How can a small protein cover a patch of leucines, prolines and methionines that lies among charged glutamates and arginines? Nonpolar groups gain from being buried, whereas charges pay to leave water. That is the problem at this site on an NTP transferase domain-containing protein from a Verrucomicrobiae bacterium.

The target sequence, possibly one domain of the protein, is: MSQITKAVILAAGRGTRMRELTEELPKPMIPVRGRPILEHIVTGLAANGVSRFLIIVGYRKDVVIDYFGDGSRFGVAVDYVEQVKQDGTGRVVELGREFTGADPFVLSYGDILVTPQSYAPLVDFTGVDAKIAVKRDEDVRKGGAVFLDAENWVTDIIEKGGPDAPTSPYYNAGIYSFSPEIYDFTARIELSPRGEYELTDAICDLVRSGRRMRAVELGDDWADVRDPEVLAELNQEA

The starting design, a 77-residue minibinder, is: MKRYKVIIFDLETKDETSQEVEIDDDGNVKIEYGDDSVEFNLKDKDDYGLVQLKPGFYVYYAFINGKLFMIFIKLLE

Computed backbone of the complex, before any changes:
Amino acid sequence: MSQITKAVILAAGRGTRMRELTEELPKPMIPVRGRPILEHIVTGLAANGVSRFLIIVGYRKDVVIDYFGDGSRFGVAVDYVEQVKQDGTGRVVELGREFTGADPFVLSYGDILVTPQSYAPLVDFTGVDAKIAVKRDEDVRKGGAVFLDAENWVTDIIEKGGPDAPTSPYYNAGIYSFSPEIYDFTARIELSPRGEYELTDAICDLVRSGRRMRAVELGDDWADVRDPEVLAELNQEA
Amino acid sequence: MKRYKVIIFDLETKDETSQEVEIDDDGNVKIEYGDDSVEFNLKDKDDYGLVQLKPGFYVYYAFINGKLFMIFIKLLE
């Protein structure tokens, strides 16, 4: 099976960089162009053959669950798991283990916007052990730097490197394709210096073990909805 | 008439203000902001700026004096 039909979406966090705005609703539920961010993700993936979703909820989960229900009005099936302990992205991904079973899946943060066409290469799991979406962004210090070989295979990922860290033109865009093999790595990661279990540490271990992770370069349609200025730009009307 | 809490969020400055309004069963809303007002209808399915997240909870994008605002509208019990 080379086409992904399951997705896991991380929608548990409050979105602390937009604290004032998120007191009323969780960040993934902020409307953009007439629909919540999370709806754009669900319908965009659904347009590419994803039929089953796990939404990992937490802060103001009532808003998320009331809106999506069982997913039937979007032509999909939606299940929910609550993140009770917020101890890092590596631990929150573990909550997807039972849902994914033996099947590959797309993993997406709940505040990332792309056009539906950008999901097409991410749901194709042919000839890879994993995929990561990347965006050219000259300021990788805002997030994660992804390092590639000449054939676009991932060689390393550095999250929030210091001033002496190597740089890359490729920014971690927050969308991944995994097999259930990722859970062998997320189960074994240790607490980072920040006191969290980091998904990027599991990815580094996967790559270091000889598994092949393919980069998928996104175009100008990618947005990380991280502050009110980005939100205003996305909703501008003439 | 039902009572709603309205929060007006300026996306540029990050300032917010709040007020309570009463909205009739027809859904007509008038919100005062400084010397201006914003009018819309909660039942207007064609207003692309209006999103209902759940019963009694709406988000409305409005321009006031050329600036984009995000307006939360929540039913008070």

Every structure and every effect on binding described here comes from computation, not experiment. Each trial edits the best design so far, called the template, and is compared with it. Edited positions always belong to the binder.

What follows from L to D at position 53 and K to E at position 54? In strand 5, L53 rests against target L25, V63 and Y67, while K54 forms salt bridges with target D62 and D66. The pair is predicted to be severely damaging, and no reliable binding pose emerges. Burying a carboxylate and placing another beside target acids could both contribute.

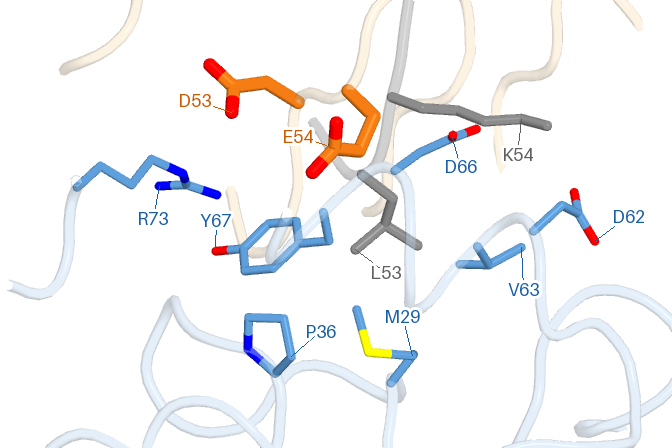
L to D at position 53 and K to E at 54, overlaid on the template's pose near target D62, V63, D66 and Y67, with old side chains gray, new ones orange and target residues blue. Only one of the repeated predictions is pictured each time, with dashes for its possible hydrogen bonds; some don't hold up in repeat predictions, and the text doesn't count them.

What about Y to Q at position 48 with V to E at position 51? The loop residue Y48 touches target R33, and V51 in strand 5 covers target P31 and G34. Predicted affinity is far lower, and the binder cannot be placed with confidence. Lost aromatic packing or a charge pressed against proline may be responsible.

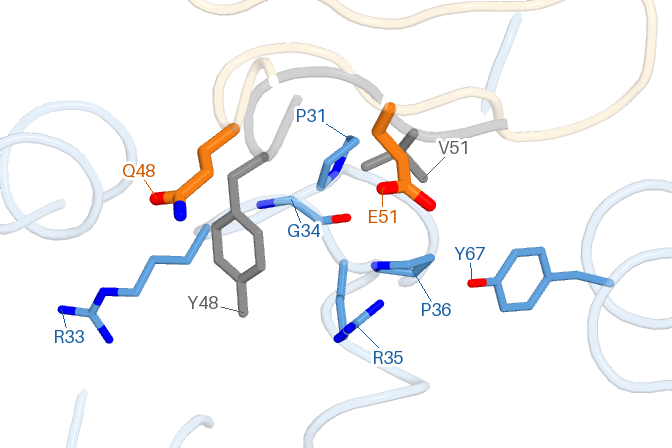
Y to Q at position 48 and V to E at 51, near target P31, R33 and G34.

How do F to W at position 57 and M to W at position 70 fare? F57 in strand 6 meets target E24 and L25, and M70 in strand 7 meets target L21. The modelled interface deteriorates sharply, leaving no trustworthy pose. There may be too little room for one or both tryptophans.

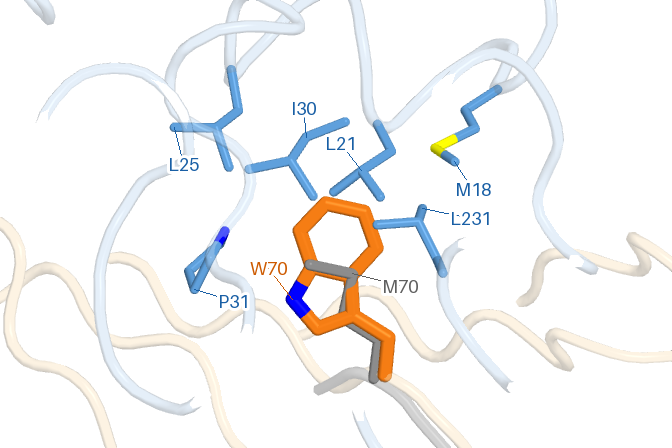
M to W at position 70, near target M18, L21 and L25.

What comes of F to Q at position 9 and K to D at position 54? F9 in strand 1 lies against target E20, L21 and P228, while K54 pairs with target D62 and D66. The combination is computed to be highly unfavorable. Without a dependable pose, lost nonpolar surface and repulsion between acids are only plausible explanations.

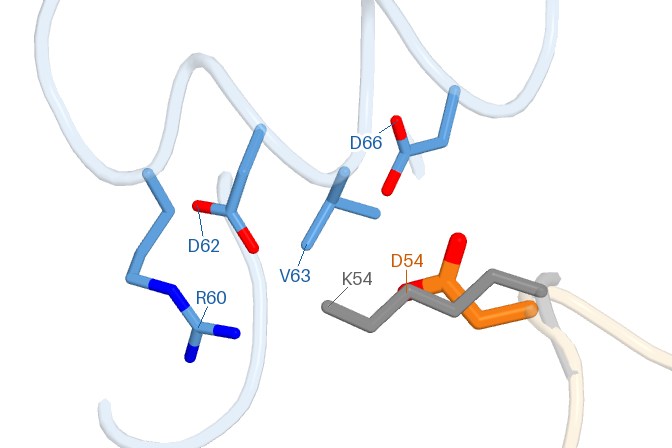
K to D at position 54, overlaid on the template's pose near target R60, D62 and D66.

What happens with Y to E at position 48 and Y to H at position 61? Y48 leans on target R33, and Y61 in strand 6 touches target P31 and N235, hydrogen bonding to N235 and the P31 backbone. Predicted affinity is lower. E48 finds no lasting partner, and H61 keeps only the packing against P31, perhaps because histidine is too short to make tyrosine's bonds.

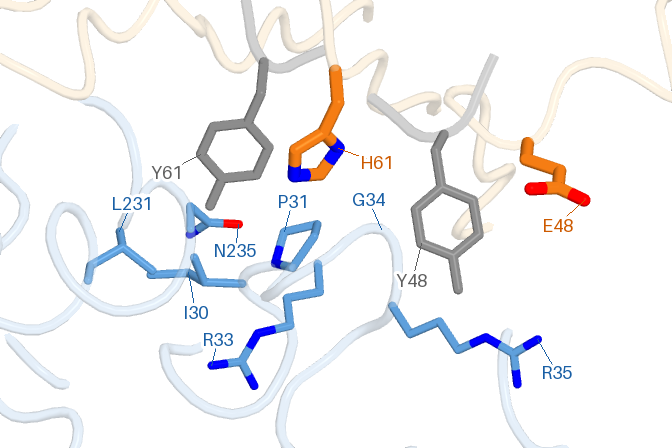
Y to E at position 48 and Y to H at 61, near target P31, R33 and N235.

How does the template respond to L to E at position 11 and V to T at position 51? From its loop, L11 contacts target L231 and A232, while V51 sits on target P31 and G34. The edits are predicted to be harmful. T51 keeps those contacts and adds a hydrogen bond to the G34 backbone, but E11 shifts to target P228. Losing the leucine's nonpolar packing may outweigh the new bond.

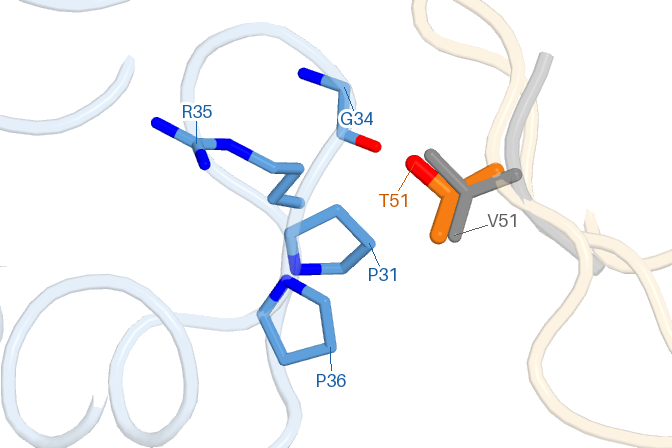
V to T at position 51, near target P31 and G34.

What does K to E at position 14 do? K14 in strand 2 touches target P228. The modelled interface improves, and this design becomes the template. E14 keeps that contact and forms a salt bridge with target R17, despite the nearby target E229. Elsewhere, binder K5 gains a salt bridge with target E24. Removing a positive charge near R17 probably helps, and the new pairings may add to that.

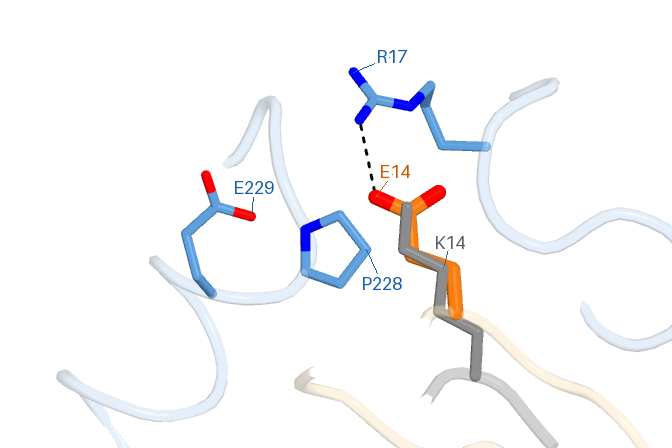
K to E at position 14, near target R17, P228 and E229.

What is the effect of K to N at position 5 with L to A at position 68? K5 in strand 1 pairs with target E24, and L68 in strand 7 lies against target A232 and N235. Predicted affinity is much lower. N5 has no persistent contact and A68 only grazes A232, so the cost may come from the lost charge pair, the lost packing or both.

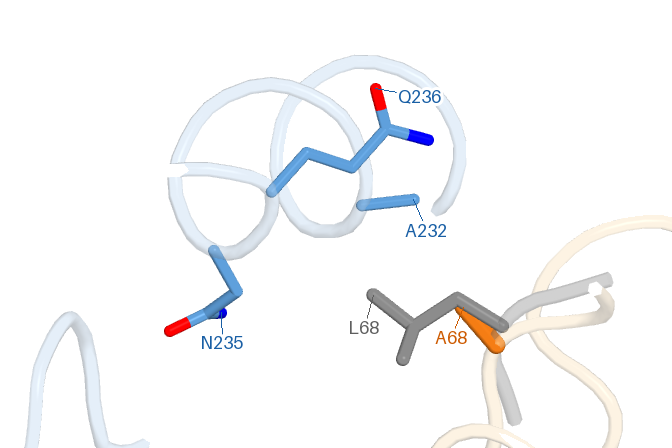
L to A at position 68, near target A232, N235 and Q236.

What if K to R at position 5 accompanies E to K at position 14? K5 and E14 form salt bridges with target E24 and R17, respectively. This trial is computed to be unfavorable. R5 stays positive but holds no steady partner, and K14 touches only target P228. The reversal at position 14 probably gives back the earlier gain, though its share is not isolated.

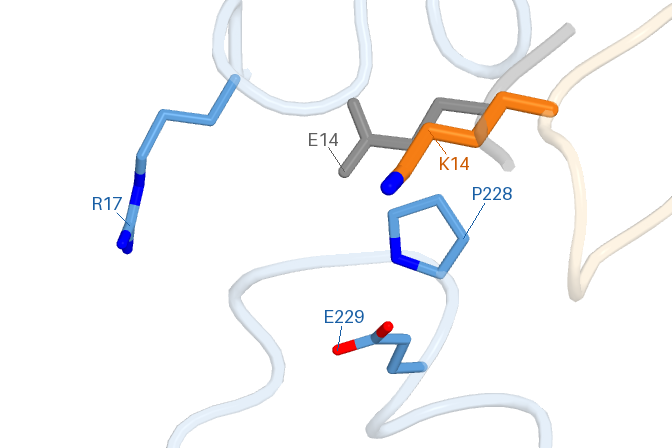
E to K at position 14, near target R17, P228 and E229.

Where do E to N at position 14 and Y to W at position 61 lead? E14 contacts target R17 and P228, while Y61 hydrogen bonds to target P31 and N235. The modelled interface deteriorates greatly, and the binder's placement becomes uncertain. Tryptophan is bulkier and lacks the hydroxyl, so it may fit poorly, but the asparagine could also matter.

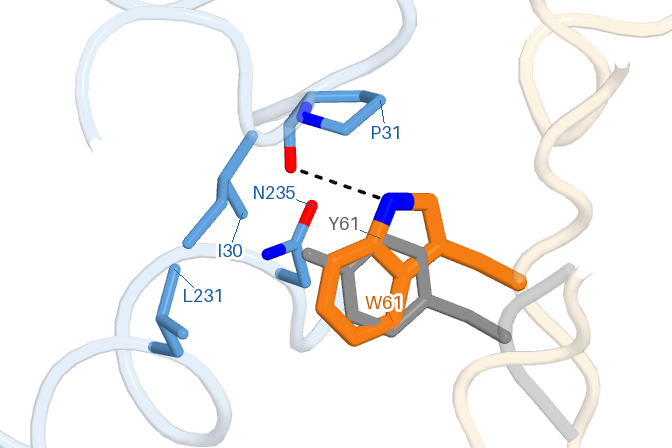
Y to W at position 61, near target I30, P31, L231 and N235.

How does L to Y at position 68 fare? L68 rests on target A232 and N235. The edit is predicted to be harmful. Y68 touches target A232 and Q236, leaving N235, and binder Y61 loses its hydrogen bond to N235. The rigid ring seems to disturb the fit against this target helix.

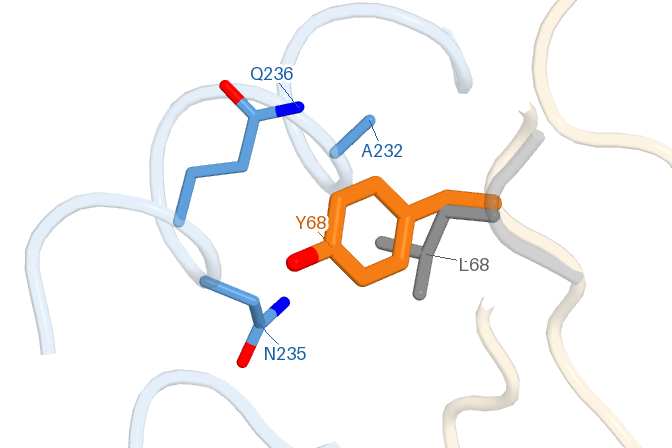
L to Y at position 68, near target A232, N235 and Q236.

What about E to F at position 14? E14 pairs with target R17, touches target P228 and lies close to target E229. The edit is predicted to be tolerated, with essentially no change, so the template keeps E14. F14 lies against P228 and E229. Packing without repulsion from E229 apparently makes up for the salt bridge.

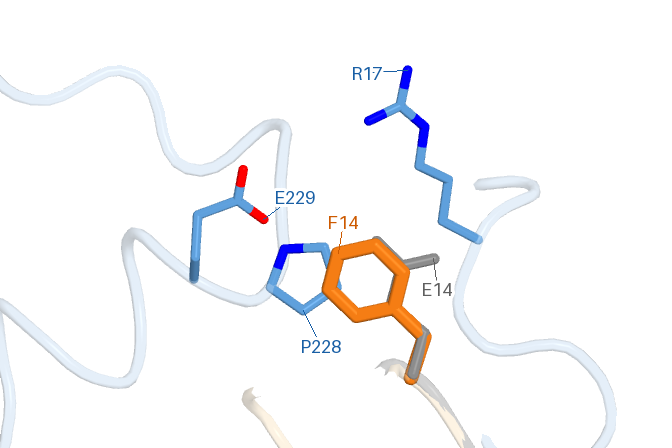
E to F at position 14, near target R17, P228 and E229.

What results from G to L at position 49 and L to M at position 68? The loop residue G49 has no regular target contact, while L68 meets target A232 and N235. Predicted affinity is higher, and both edits enter the template. M68 keeps those partners and reaches target Q236, perhaps because its flexible chain follows the helix surface. L49 makes no lasting contact but could reshape its loop, so neither edit can take sole credit.

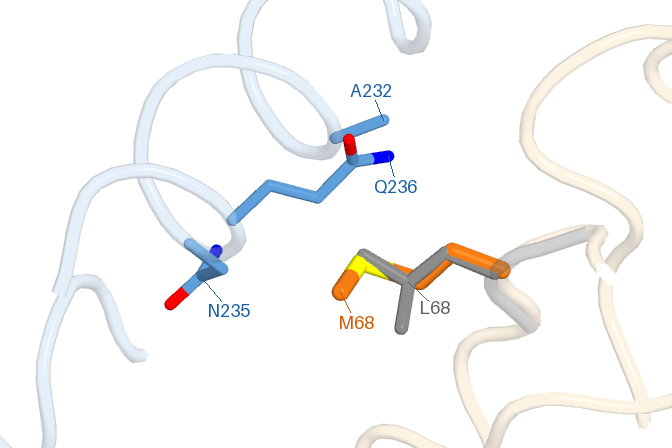
L to M at position 68, near target A232, N235 and Q236.

What happens with I to K at position 7 and Y to P at position 48? I7 in strand 1 contacts target E20 and L21, and Y48 now touches target A238. The pair is predicted to be damaging. K7 forms a salt bridge with target E24, but binder K5 loses its bridges to E20 and E24, and P48 merely brushes target G34. The new lysine may displace the existing one, and proline may constrain the loop.

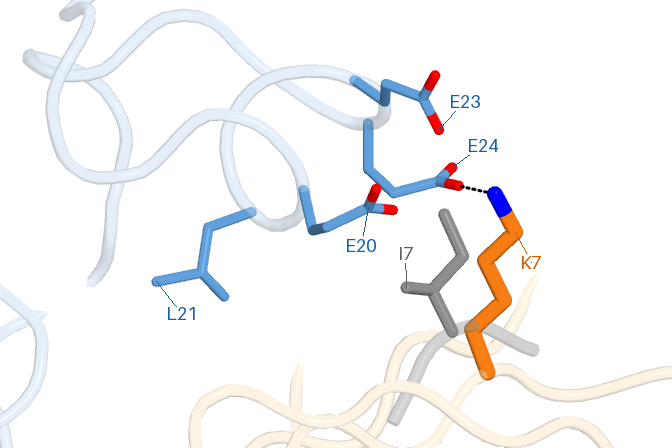
I to K at position 7, near target E20, L21 and E24.

What does F to I at position 9 change? In this template, F9 lies against target M18 and P228. The modelled interface deteriorates. I9 contacts target E20 and L21 instead, and binder K5 loses both salt bridges. Nonpolar character alone seems insufficient here, where the ring's reach and shape probably matter.

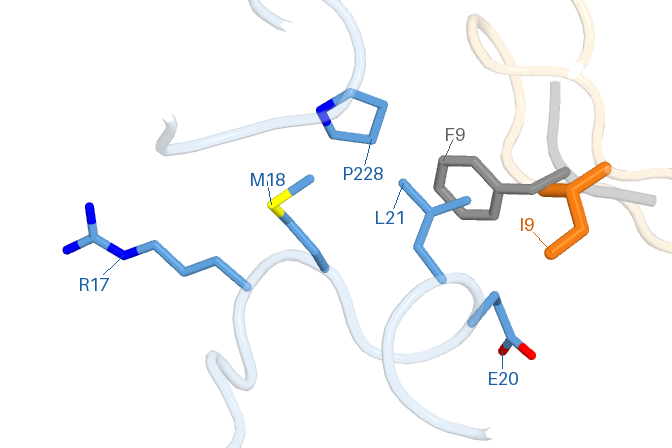
F to I at position 9, near target M18, E20, L21 and P228.

How do E to L at position 14 and Y to F at position 61 work together? E14 contacts target R17 and P228, while Y61 touches target P31 and N235 and hydrogen bonds to the P31 backbone. Predicted affinity is lower. L14 meets target L21 and P228, and F61 adds target L231, but both the salt bridge and the hydrogen bond disappear. Since position 14 tolerates phenylalanine, the missing hydroxyl is the likelier cause, although it is not tested alone.

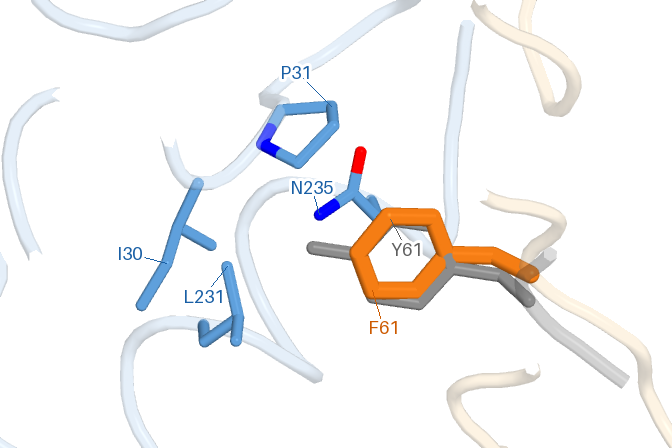
Y to F at position 61, near target P31, L231 and N235.

What comes of V to A at position 51 and K to G at position 54? V51 covers target P31 and G34, and K54 pairs with target D66. The edits are predicted to be advantageous, and both are carried forward. A51 retains valine's contacts, G54 has no steady partner, and binder Y48 gains packing on target R33 and a backbone-to-backbone hydrogen bond with G34. Smaller residues may let the strand and neighboring loop settle better, but the two contributions cannot be separated.

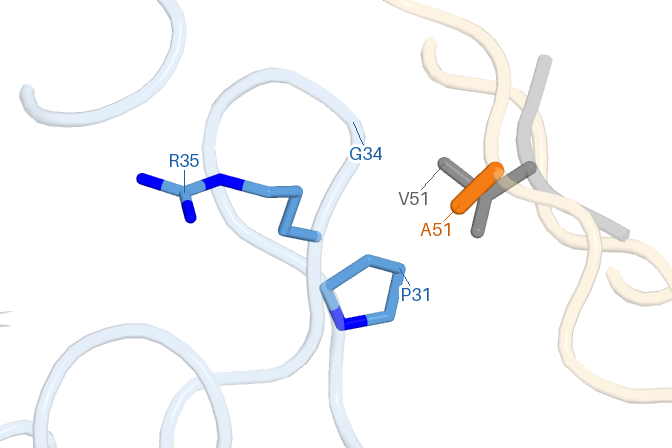
V to A at position 51, near target P31, G34 and R35.

This last template is the best design overall, with a confidently modelled interface and a predicted affinity far higher than at the start. It carries K to E at position 14, G to L at 49, V to A at 51, K to G at 54 and L to M at 68.

Its sequence is: MKRYKVIIFDLETEDETSQEVEIDDDGNVKIEYGDDSVEFNLKDKDDYLLAQLGPGFYVYYAFINGKMFMIFIKLLE

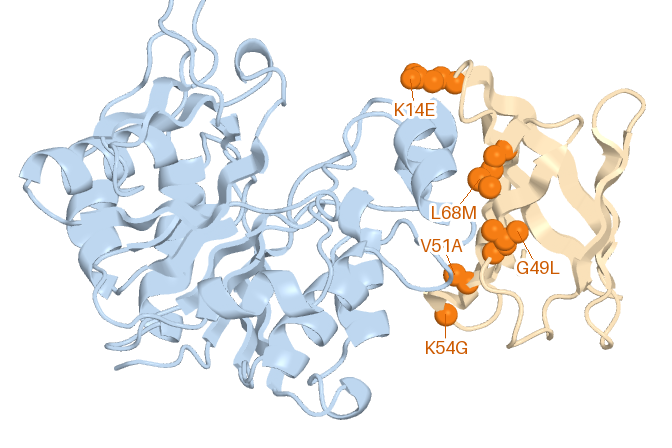
The final complex, with the target pale blue, the binder pale orange and side chains that differ from the start as orange spheres.

What, then, does this target want from a binder? The predictions favor a nonpolar sheet face with well-matched shapes. Binder I7, F9, M70 and F72 gather around target L21, binder F57 covers target L25 and V63, and binder L11 meets target P228, L231 and A232. Position 9 does better with phenylalanine than isoleucine. Around target P31, the favored arrangement has a small residue at position 51 and a tyrosine at 61 to bond with the backbone, flanked by tyrosine at 48 and leucine at 53. Position 68 suits a flexible nonpolar chain such as methionine.

At the rim, the predictions favor lysine at position 5, facing target E20 and E24, and glutamate or phenylalanine over lysine at 14. Position 54 can do without its salt bridge. They disfavor tyrosine at 68 and, less certainly because these edits come in pairs, acids at 11, 48, 51, 53 and 54, tryptophan at 57, 61 and 70, lysine at 7 and alanine at 68.